# A minibinder for glycine cleavage system protein H

The target was glycine cleavage system protein H from Rhodospirillales.

Target sequence: MVNTFDFPADRFYDAGRHMWFKEEAPGLFRVGITGLGAKTVGDLVAFMPKRVGGRAEAGRSIATVESGKWVGAVRVPFSGEVVEANEAPIDRPELINQDPFGQGWMVAILADDPDATRALLASGLAECGGP

Starting binder sequence: SEEERERLREAHLDAHRQAVNEDIDVEDSEAFIRLIVEAFRRAAGYELDPARLERFARLIDEEIRKLEQHEFGGFPGFKAVLAAYLEARQ

Here is the predicted structure of the unmutated complex.
């Protein structure tokens, strides 16, 4: 089980959205929610990612998640194309709670402007290590 | 019934899946309420008249207002939506 205050150093963060973003190839960002985010939303009972080929638009959702009382949007701060969606949490949403930085990843996005995206995400790196 | 609960659960999930793919934000409450009400209407074993459907929508809206005090905000989960449906059906 991932420590909810553990923020791996190998990726970018957006604390306001409780998101992490890992660039795995030039312009290709894998995304998910942080351990703190997963604790804050509670035990998930559903995960509904945007389909492959769909658009990620800055400020809009790329997935929805449901915990017992409510449904929330997972939103990204940059635009691109969704090129991969993790099917495992569709069947087992608890993977997101159990391994938010690994098996609980949500989608991979090919950013429209990789340099601008890196600059934007780097501005949020200062929030690493906190709520 | 348990069968109806399961049909409504599936309709709830399908509605949210449709919304994310059609870029209907969960916080665009009017659009989401319409999507949920229609999904329940189609999946339910009982036809609700327009007044009860309107009441269902209003009860969902009340649940949304309760959530606006939470850190994330968002839309009511299945248990809350089901409770609103059952109350509106009475």
């Amino acid at each position: 089980m991932v420590n909810t205050f553990d923020f791996p150093a190998d990726r970018f963060y957006d604390a306001g959205r409780h998101m992490w973003f890992k660039e795995e190839a030039p312009g290709l960002f894998r995304v998910g929610i942080t351990g703190l985010g997963a604790k804050t939303v509670g035990d998930l009972v559903a995960f509904m990612p945007k389909r492959v080929g769909g658009r990620a638009e800055a400020g809009r959702s790329i997935a929805t998640v449901e915990s017992g009382k409510w449904v929330g949007a997972v939103r990204v701060p940059f635009s691109g194309e969704v090129v991969e969606a993790n099917e495992a949490p569709i069947d087992r949403p608890e993977l997101i709670n159990q391994d938010p930085f690994g098996q609980g990843w949500m989608v991979a996005i090919l950013a429209d402007d990789p340099d601008a995206t890196r600059a934007l995400l780097a501005s949020g790196l200062a929030e690493c290590g906190g709520p | 019934s348990e069968e109806e609960r399961e049909r409504l659960r599936e309709a709830h999930l399908d509605a949210h899946r449709q919304a994310v793919n059609e870029d209907i934000d969960v916080e665009d409450s009017e659009a989401f309420i319409r999507l949920i009400v229609e999904a329940f209407r189609r999946a339910a074993g009982y036809e609700l008249d327009p007044a009860r459907l309107e009441r269902f929508a209003r009860l969902i809206d009340e649940e949304i207002r309760k959530l606006e005090q939470h850190e994330f905000g968002g839309f009511p989960g299945f248990k809350a939506v089901l409770a609103a449906y059952l109350e509106a059906r009475q």

All structures and outcomes here were computed rather than measured, with each effect inferred by comparing predicted interfaces.

## The first helix and the loop after it

The first step made H12F and D25E in the starting binder, the initial parent. His12, in the first helix, had hydrogen-bonded to target Glu66, and loop residue Asp25 had formed a salt bridge with target Arg75. Against the target, the variant was predicted to perform better, and it became the parent. Phe12 rested on target Val71, while the longer Glu25 kept Arg75 and also reached Arg60 and Ser61. Either the hydrophobic contact or the wider polar network could have helped.

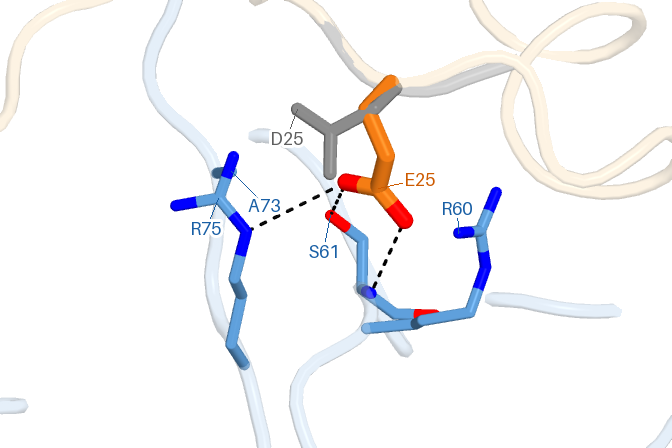
D25E beside target Arg60, Ser61, Ala73 and Arg75, with the old side chain gray, the new one orange and target residues blue. In every panel, a dashed line is a polar contact in that particular model; the text follows the consensus of the predictions, so the two can differ.

## Around target His18 and Glu66

Next came E63A and E71D. Binder Glu63, in the third helix, had no lasting target contact, whereas loop residue Glu71 lay against target His18 and hydrogen-bonded to it. Following these mutations, the binder was expected to bind more tightly, and both were carried forward. Asp71 made the same contacts and Ala63 made none, so the contacts did not explain the gain.

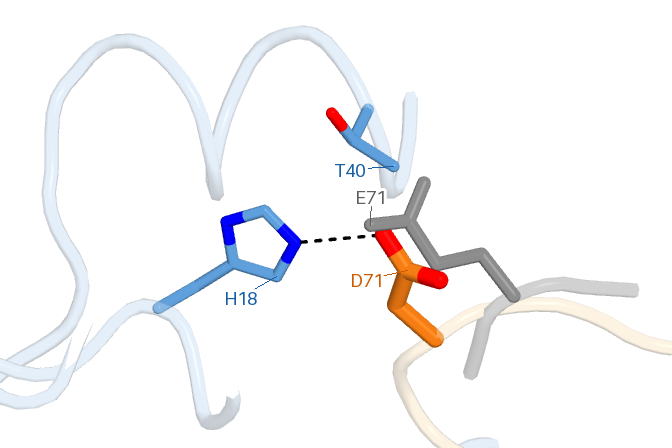
E71D near target His18 and Thr40.

Step 3 combined D71E with F78Y. Asp71 had engaged target His18, and Phe78, in the fourth helix, had hydrogen-bonded through its backbone to target Glu66. The resulting binder was modelled as about as tight as the parent, which stayed. Glu71 and Tyr78 preserved those hydrogen bonds, probably because either acid suited His18 and the added hydroxyl left the backbone undisturbed.

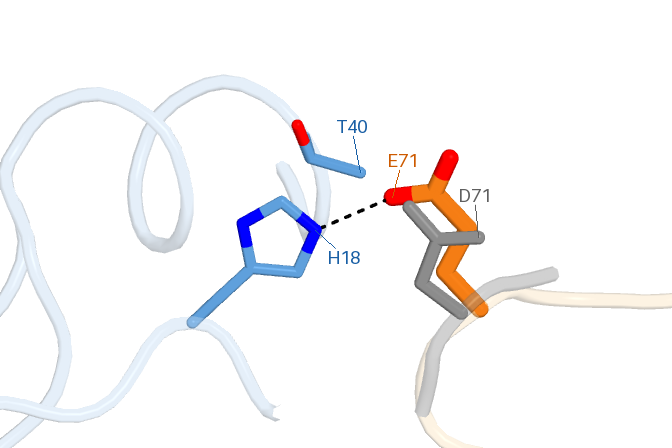
D71E near target His18 and Thr40.

## The first helix against target Arg51, Glu66 and Met48

Step 4 introduced N21P and F78M. Asn21, in the first helix, had leaned on target Arg51 and hydrogen-bonded to its backbone, while Phe78 supplied the backbone bond to Glu66. Predicted affinity came out far behind the parent's, and the variant was dropped. It could not be placed reliably on the target. Proline cannot donate a hydrogen bond and tends to disrupt helices, making it a plausible culprit, but Met78 could also have contributed.

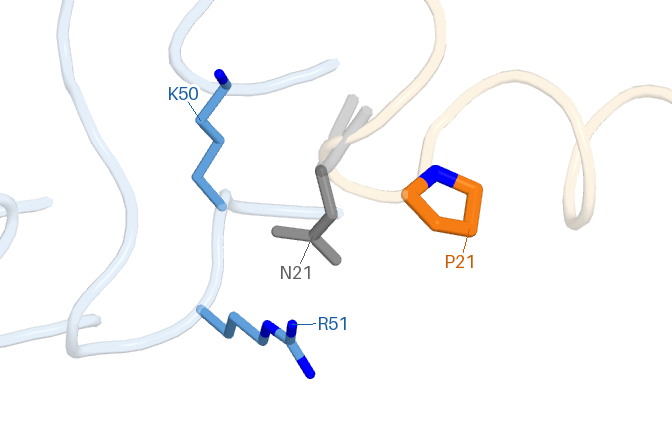
N21P with target Lys50 and Arg51.

R9Y and F12Y then altered the first helix, where Arg9 had formed a salt bridge with target Glu66 and Phe12 had covered Val71. In the prediction, this variant seemed to bind much less strongly, so the parent remained. Tyr12 still met Val71, but Tyr9 only grazed target Val45, Ala46 and Glu66. Losing the charge pair was the likelier cause.

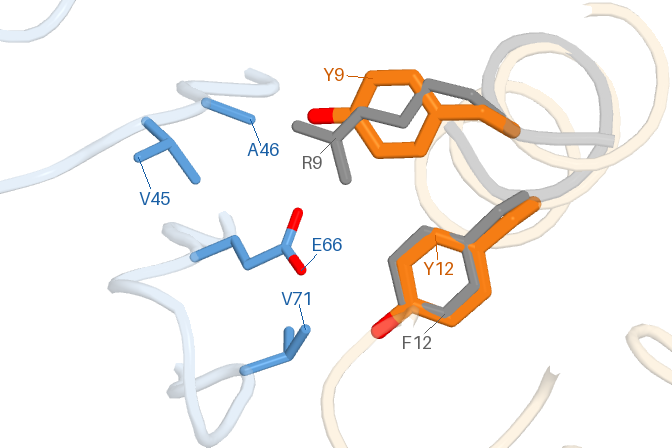
R9Y and F12Y with target Val45, Ala46, Glu66 and Val71.

Step 6 paired H16N with S29V. His16, in the first helix, had touched target Met48 and Val71; Ser29, in the second, had no persistent target contact. The variant was computed to outperform the parent and replaced it. Asn16 kept only Met48, Val29 stayed off the target, and binder His70 gained a hydrogen bond to target Trp70. The smaller residue at 16 may have eased the fit, or Val29 may have steadied the fold.

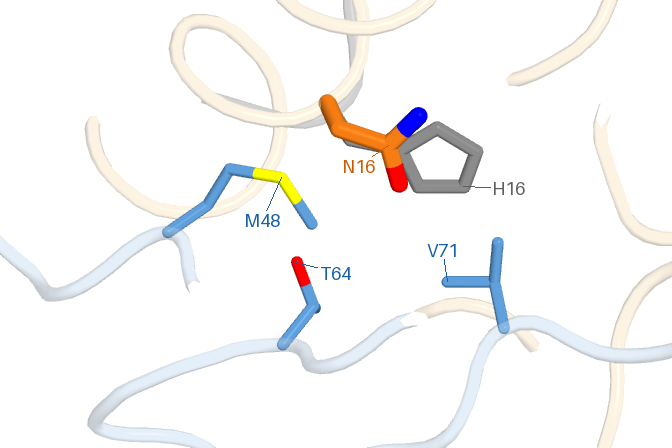
H16N with target Met48, Thr64 and Val71.

## The loops and the outer positions

Q69S and D71E both fell in the loop after the binder's third helix. Gln69 had made no steady contact, and Asp71 had bonded to target His18. After these mutations, binding was expected to be about as tight as before, and the parent was kept. Ser69 made no contact either. Glu71 touched His18 without the hydrogen bond, and binder His70 lost its bond to target Trp70, suggesting that neither bond was essential.

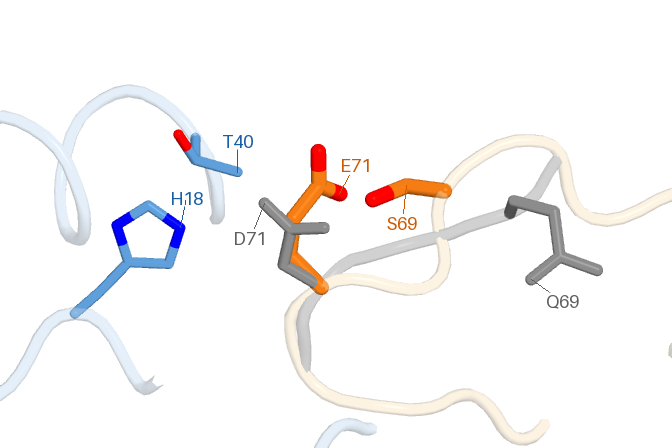
D71E and Q69S, with target His18 and Thr40.

Step 8 made the loop mutations D23Y and E68Q. Asp23 had paired with target Lys50 and bonded through its backbone to Arg60, while Glu68 had no regular partner. The result was a looser predicted binder and was set aside. Tyr23 instead met target Glu57 and the backbone of Arg55, Gln68 brushed target Trp70, and the bond from binder His70 disappeared. The ring's contacts probably could not replace an acid facing a basic patch.

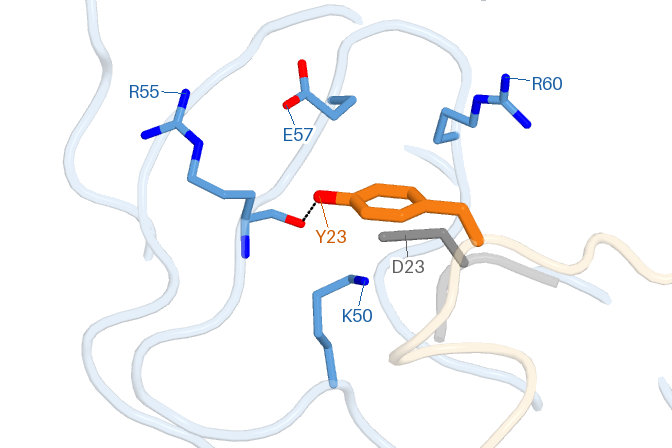
D23Y with target Lys50, Arg55, Glu57 and Arg60.

E2D and R34E changed residues in the first and second helices, neither in steady contact with the target. Computed affinity came out about even, leaving the parent in place. The new residues also stayed clear, although binder His70 picked up a contact with target Thr40. Even a charge reversal appeared tolerable away from the interface.

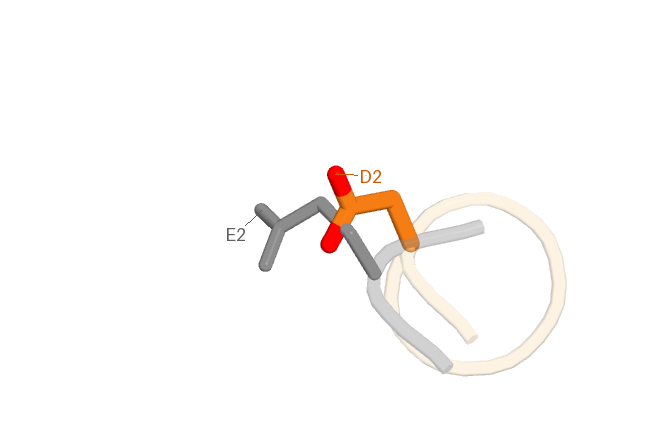
E2D, with no target residue close enough to be drawn.

Step 10 combined E2D, at that same noncontacting position, with D71E, where aspartate had faced target His18. The model suggested binding about as strong as that of the parent, which was retained. Asp2 touched nothing on the target, and Glu71 both lay against His18 and bonded to it. With glutamate tolerated repeatedly, the gain in step 2 was hard to attribute to the shorter acid alone.

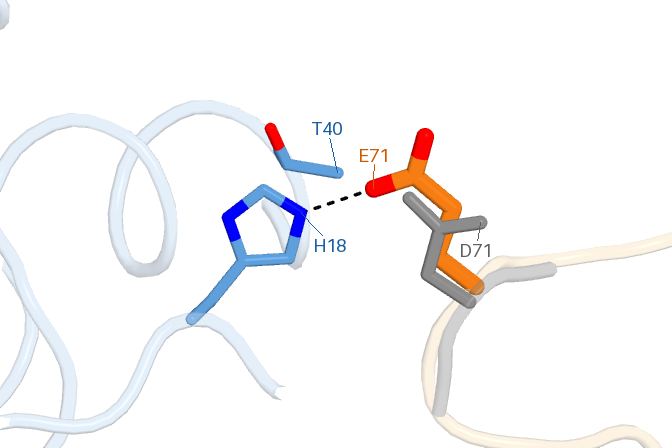
D71E beside target His18 and Thr40.

## Facing target Val71 and Arg75

Step 11 made F12Y and E25D. Phe12 had rested on target Val71, and Glu25 had linked Arg60, Ser61 and Arg75. The variant was predicted to perform on par with the parent and was not adopted. Tyr12 kept Val71, Asp25 held only Arg75, and binder Phe75 gained packing against Val71. Glutamate's extra reach thus looked dispensable here, and the tolerance of Tyr12 pointed further toward R9Y as the problem in step 5.

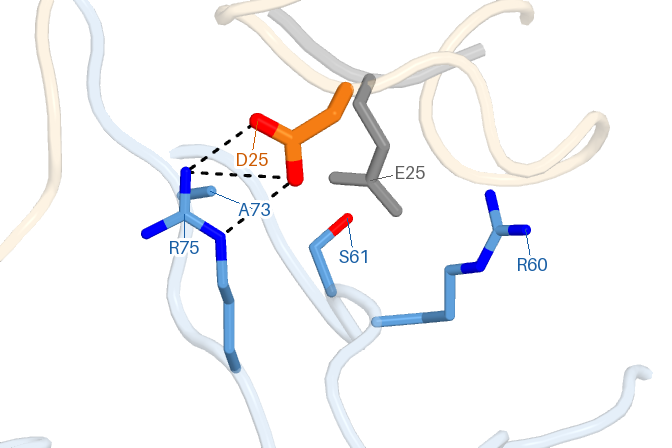
E25D with target Arg60, Ser61, Ala73 and Arg75.

F12L and L13S changed neighbors in the first helix: Phe12 on target Val71, and Leu13, which had lightly touched Ala46, Met48 and Glu66. With these mutations, the binder was expected to bind far less tightly, and it was discarded. Leu12 had no stable contact, and Ser13 only skimmed Met48. Leucine may have been too small to cover Val71, while serine could have weakened the helix.

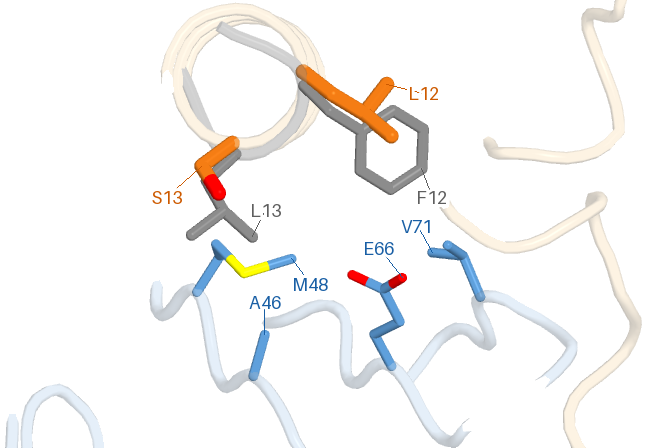
F12L and L13S with target Ala46, Met48, Glu66 and Val71.

Step 13 brought E25T and F75M. Glu25 had made its network with target Arg60, Ser61 and Arg75, and loop residue Phe75 had shared a backbone hydrogen bond with target Val71. This gave a much looser predicted binder, and the parent stood. No dependable binding position emerged, so new contacts could not be read. Losing the negative charge, or a ring that perhaps shaped its loop, might have been responsible.

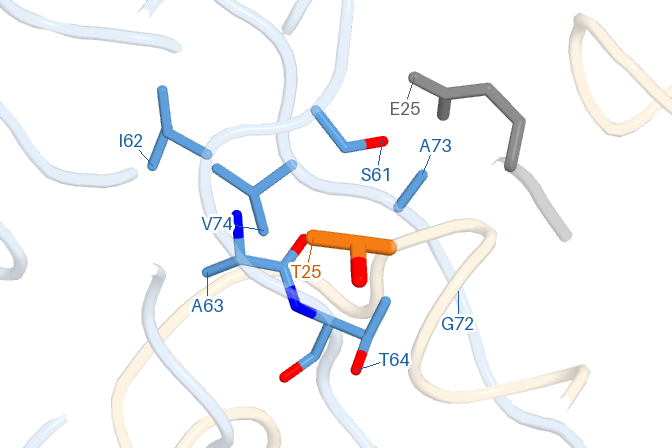
E25T, with the variant laid onto the parent's pose, near target Ser61, Ile62, Ala63, Thr64 and Ala73.

F12L was then paired with E25A, changing the ring on target Val71 and the acid between Arg60 and Arg75. Modelled affinity fell far behind, and neither mutation was kept. The binder shifted: Leu12 merely brushed target Trp70, and Ala25 touched Arg60 without any salt bridge. Binder Val20 and Asn21 lost their hydrogen bonds to target Lys50 and Arg51, and Val20 left Ala63. The ring and the acid plausibly helped hold the helix in register, though their shares could not be separated.

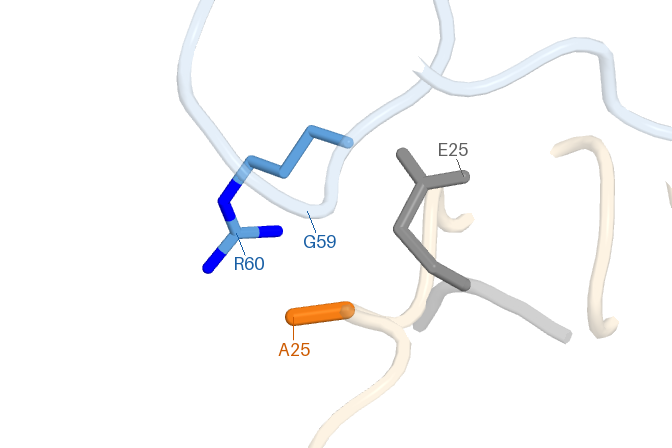
E25A near target Gly59 and Arg60, with the parent laid onto the new pose.

## Along the target's strands

Step 15 made V26P and E68Y in the loops. Val26 had lightly touched target Thr64, Val71, Ala73 and Arg75, and Glu68 had no steady contact. The variant appeared in the model to bind less strongly and was rejected. Pro26 settled against Ala73, Tyr68 found no partner, and binder His70 lost its bond to target Trp70. That loss had been tolerated in step 7, so the contacts explained little; proline may have strained the loop carrying Glu25.

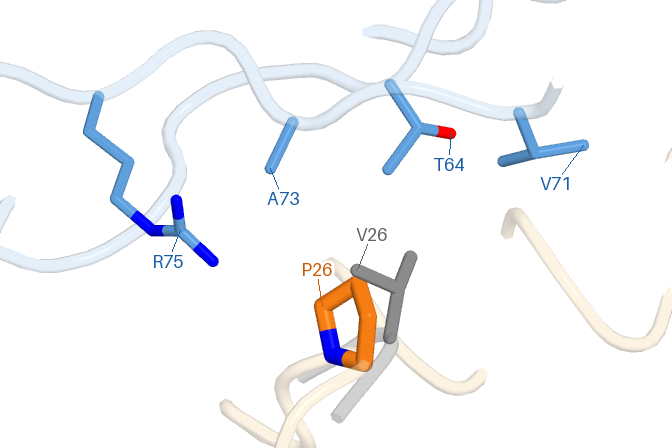
V26P with target Thr64, Val71, Ala73 and Arg75.

R9Q and F78W both involved partners of target Glu66: Arg9 through its salt bridge and Phe78 through its backbone. The variant was predicted to perform worse, so the parent stayed. Trp78 preserved the backbone bond, but Gln9 made no lasting contact. As in step 5, removing the positive charge was the simplest explanation, although the bulkier tryptophan could not be excluded.

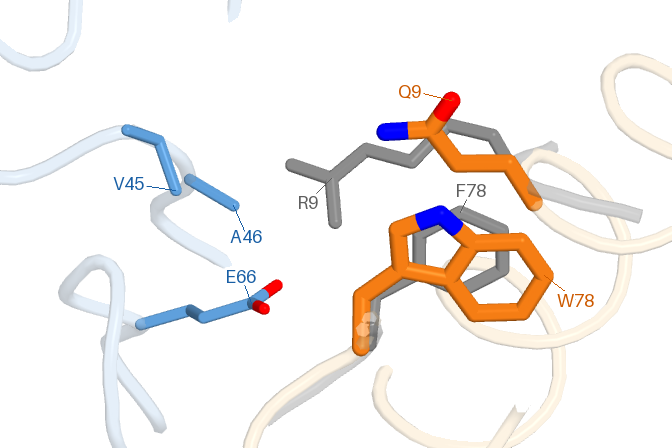
R9Q and F78W with target Val45, Ala46 and Glu66.

Step 17 combined R17Q and P76F. Binder Arg17, in the first helix, had lain against target Met48, while loop residue Pro76 had grazed target Lys69, Trp70 and Val71. Following these mutations, weaker binding was expected, and they were not kept. Gln17 exchanged Met48 for a hydrogen bond to the backbone of target Pro49, and Phe76 only brushed Lys69 and Val71. Lost packing on methionine, or lost rigidity in the loop, could have accounted for it.

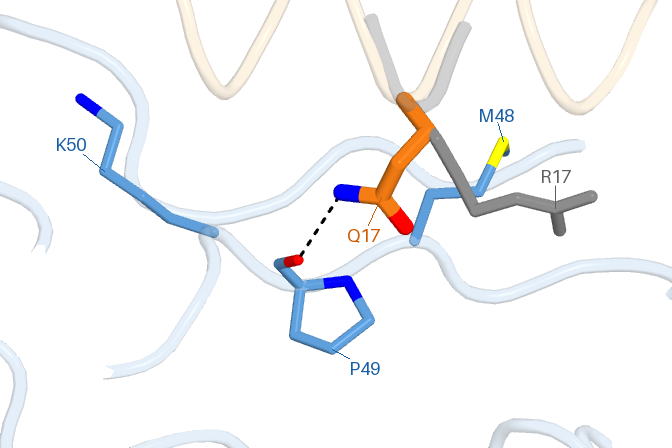
R17Q with target Met48, Pro49 and Lys50.

## What the target asks of a binder

The best design was the parent established in step 6, carrying H12F, H16N, D25E, S29V, E63A and E71D. It was predicted to bind far better than the start, with a confidently modelled interface.

Final binder sequence: SEEERERLREAFLDANRQAVNEDIEVEDVEAFIRLIVEAFRRAAGYELDPARLERFARLIDEAIRKLEQHDFGGFPGFKAVLAAYLEARQ

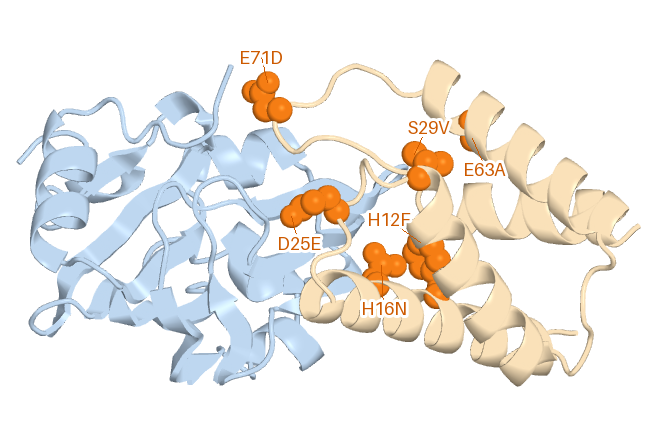
The final complex, with the target pale blue, the binder pale orange and side chains that differ from the start as orange spheres.

Because mutations came in pairs, preferences at single positions remained inferences. On the binder's first helix, the predictions favored arginine at 9 opposite target Glu66 and an aromatic ring, phenylalanine or tyrosine, at 12 over Val71. They also favored keeping Asn16 and Arg17 against target Met48, and Val20 and Asn21 beside Lys50 and Arg51. In the following loop, they favored acids: Asp23 for target Lys50, and aspartate or glutamate at 25 for Arg75, alongside the unchanged Glu27.

On the other side of the interface, either acid served at binder position 71 against target His18. Binder Leu67 and His70 lay against target Trp70, and Phe72, never varied, nestled among His18, Ile33, Gly37, Thr40 and Val41. The backbones of binder Phe72, Phe75, Gly77 and Phe78 bonded to target Ala73, Val71, Lys69 and Glu66, respectively, and tyrosine was tolerated at 78.

The predictions favored preserving this combination of charge pairs, aromatic packing and backbone bonds, and avoiding uncharged residues at 9, 23 or 25, leucine at 12, and proline at 21 or 26.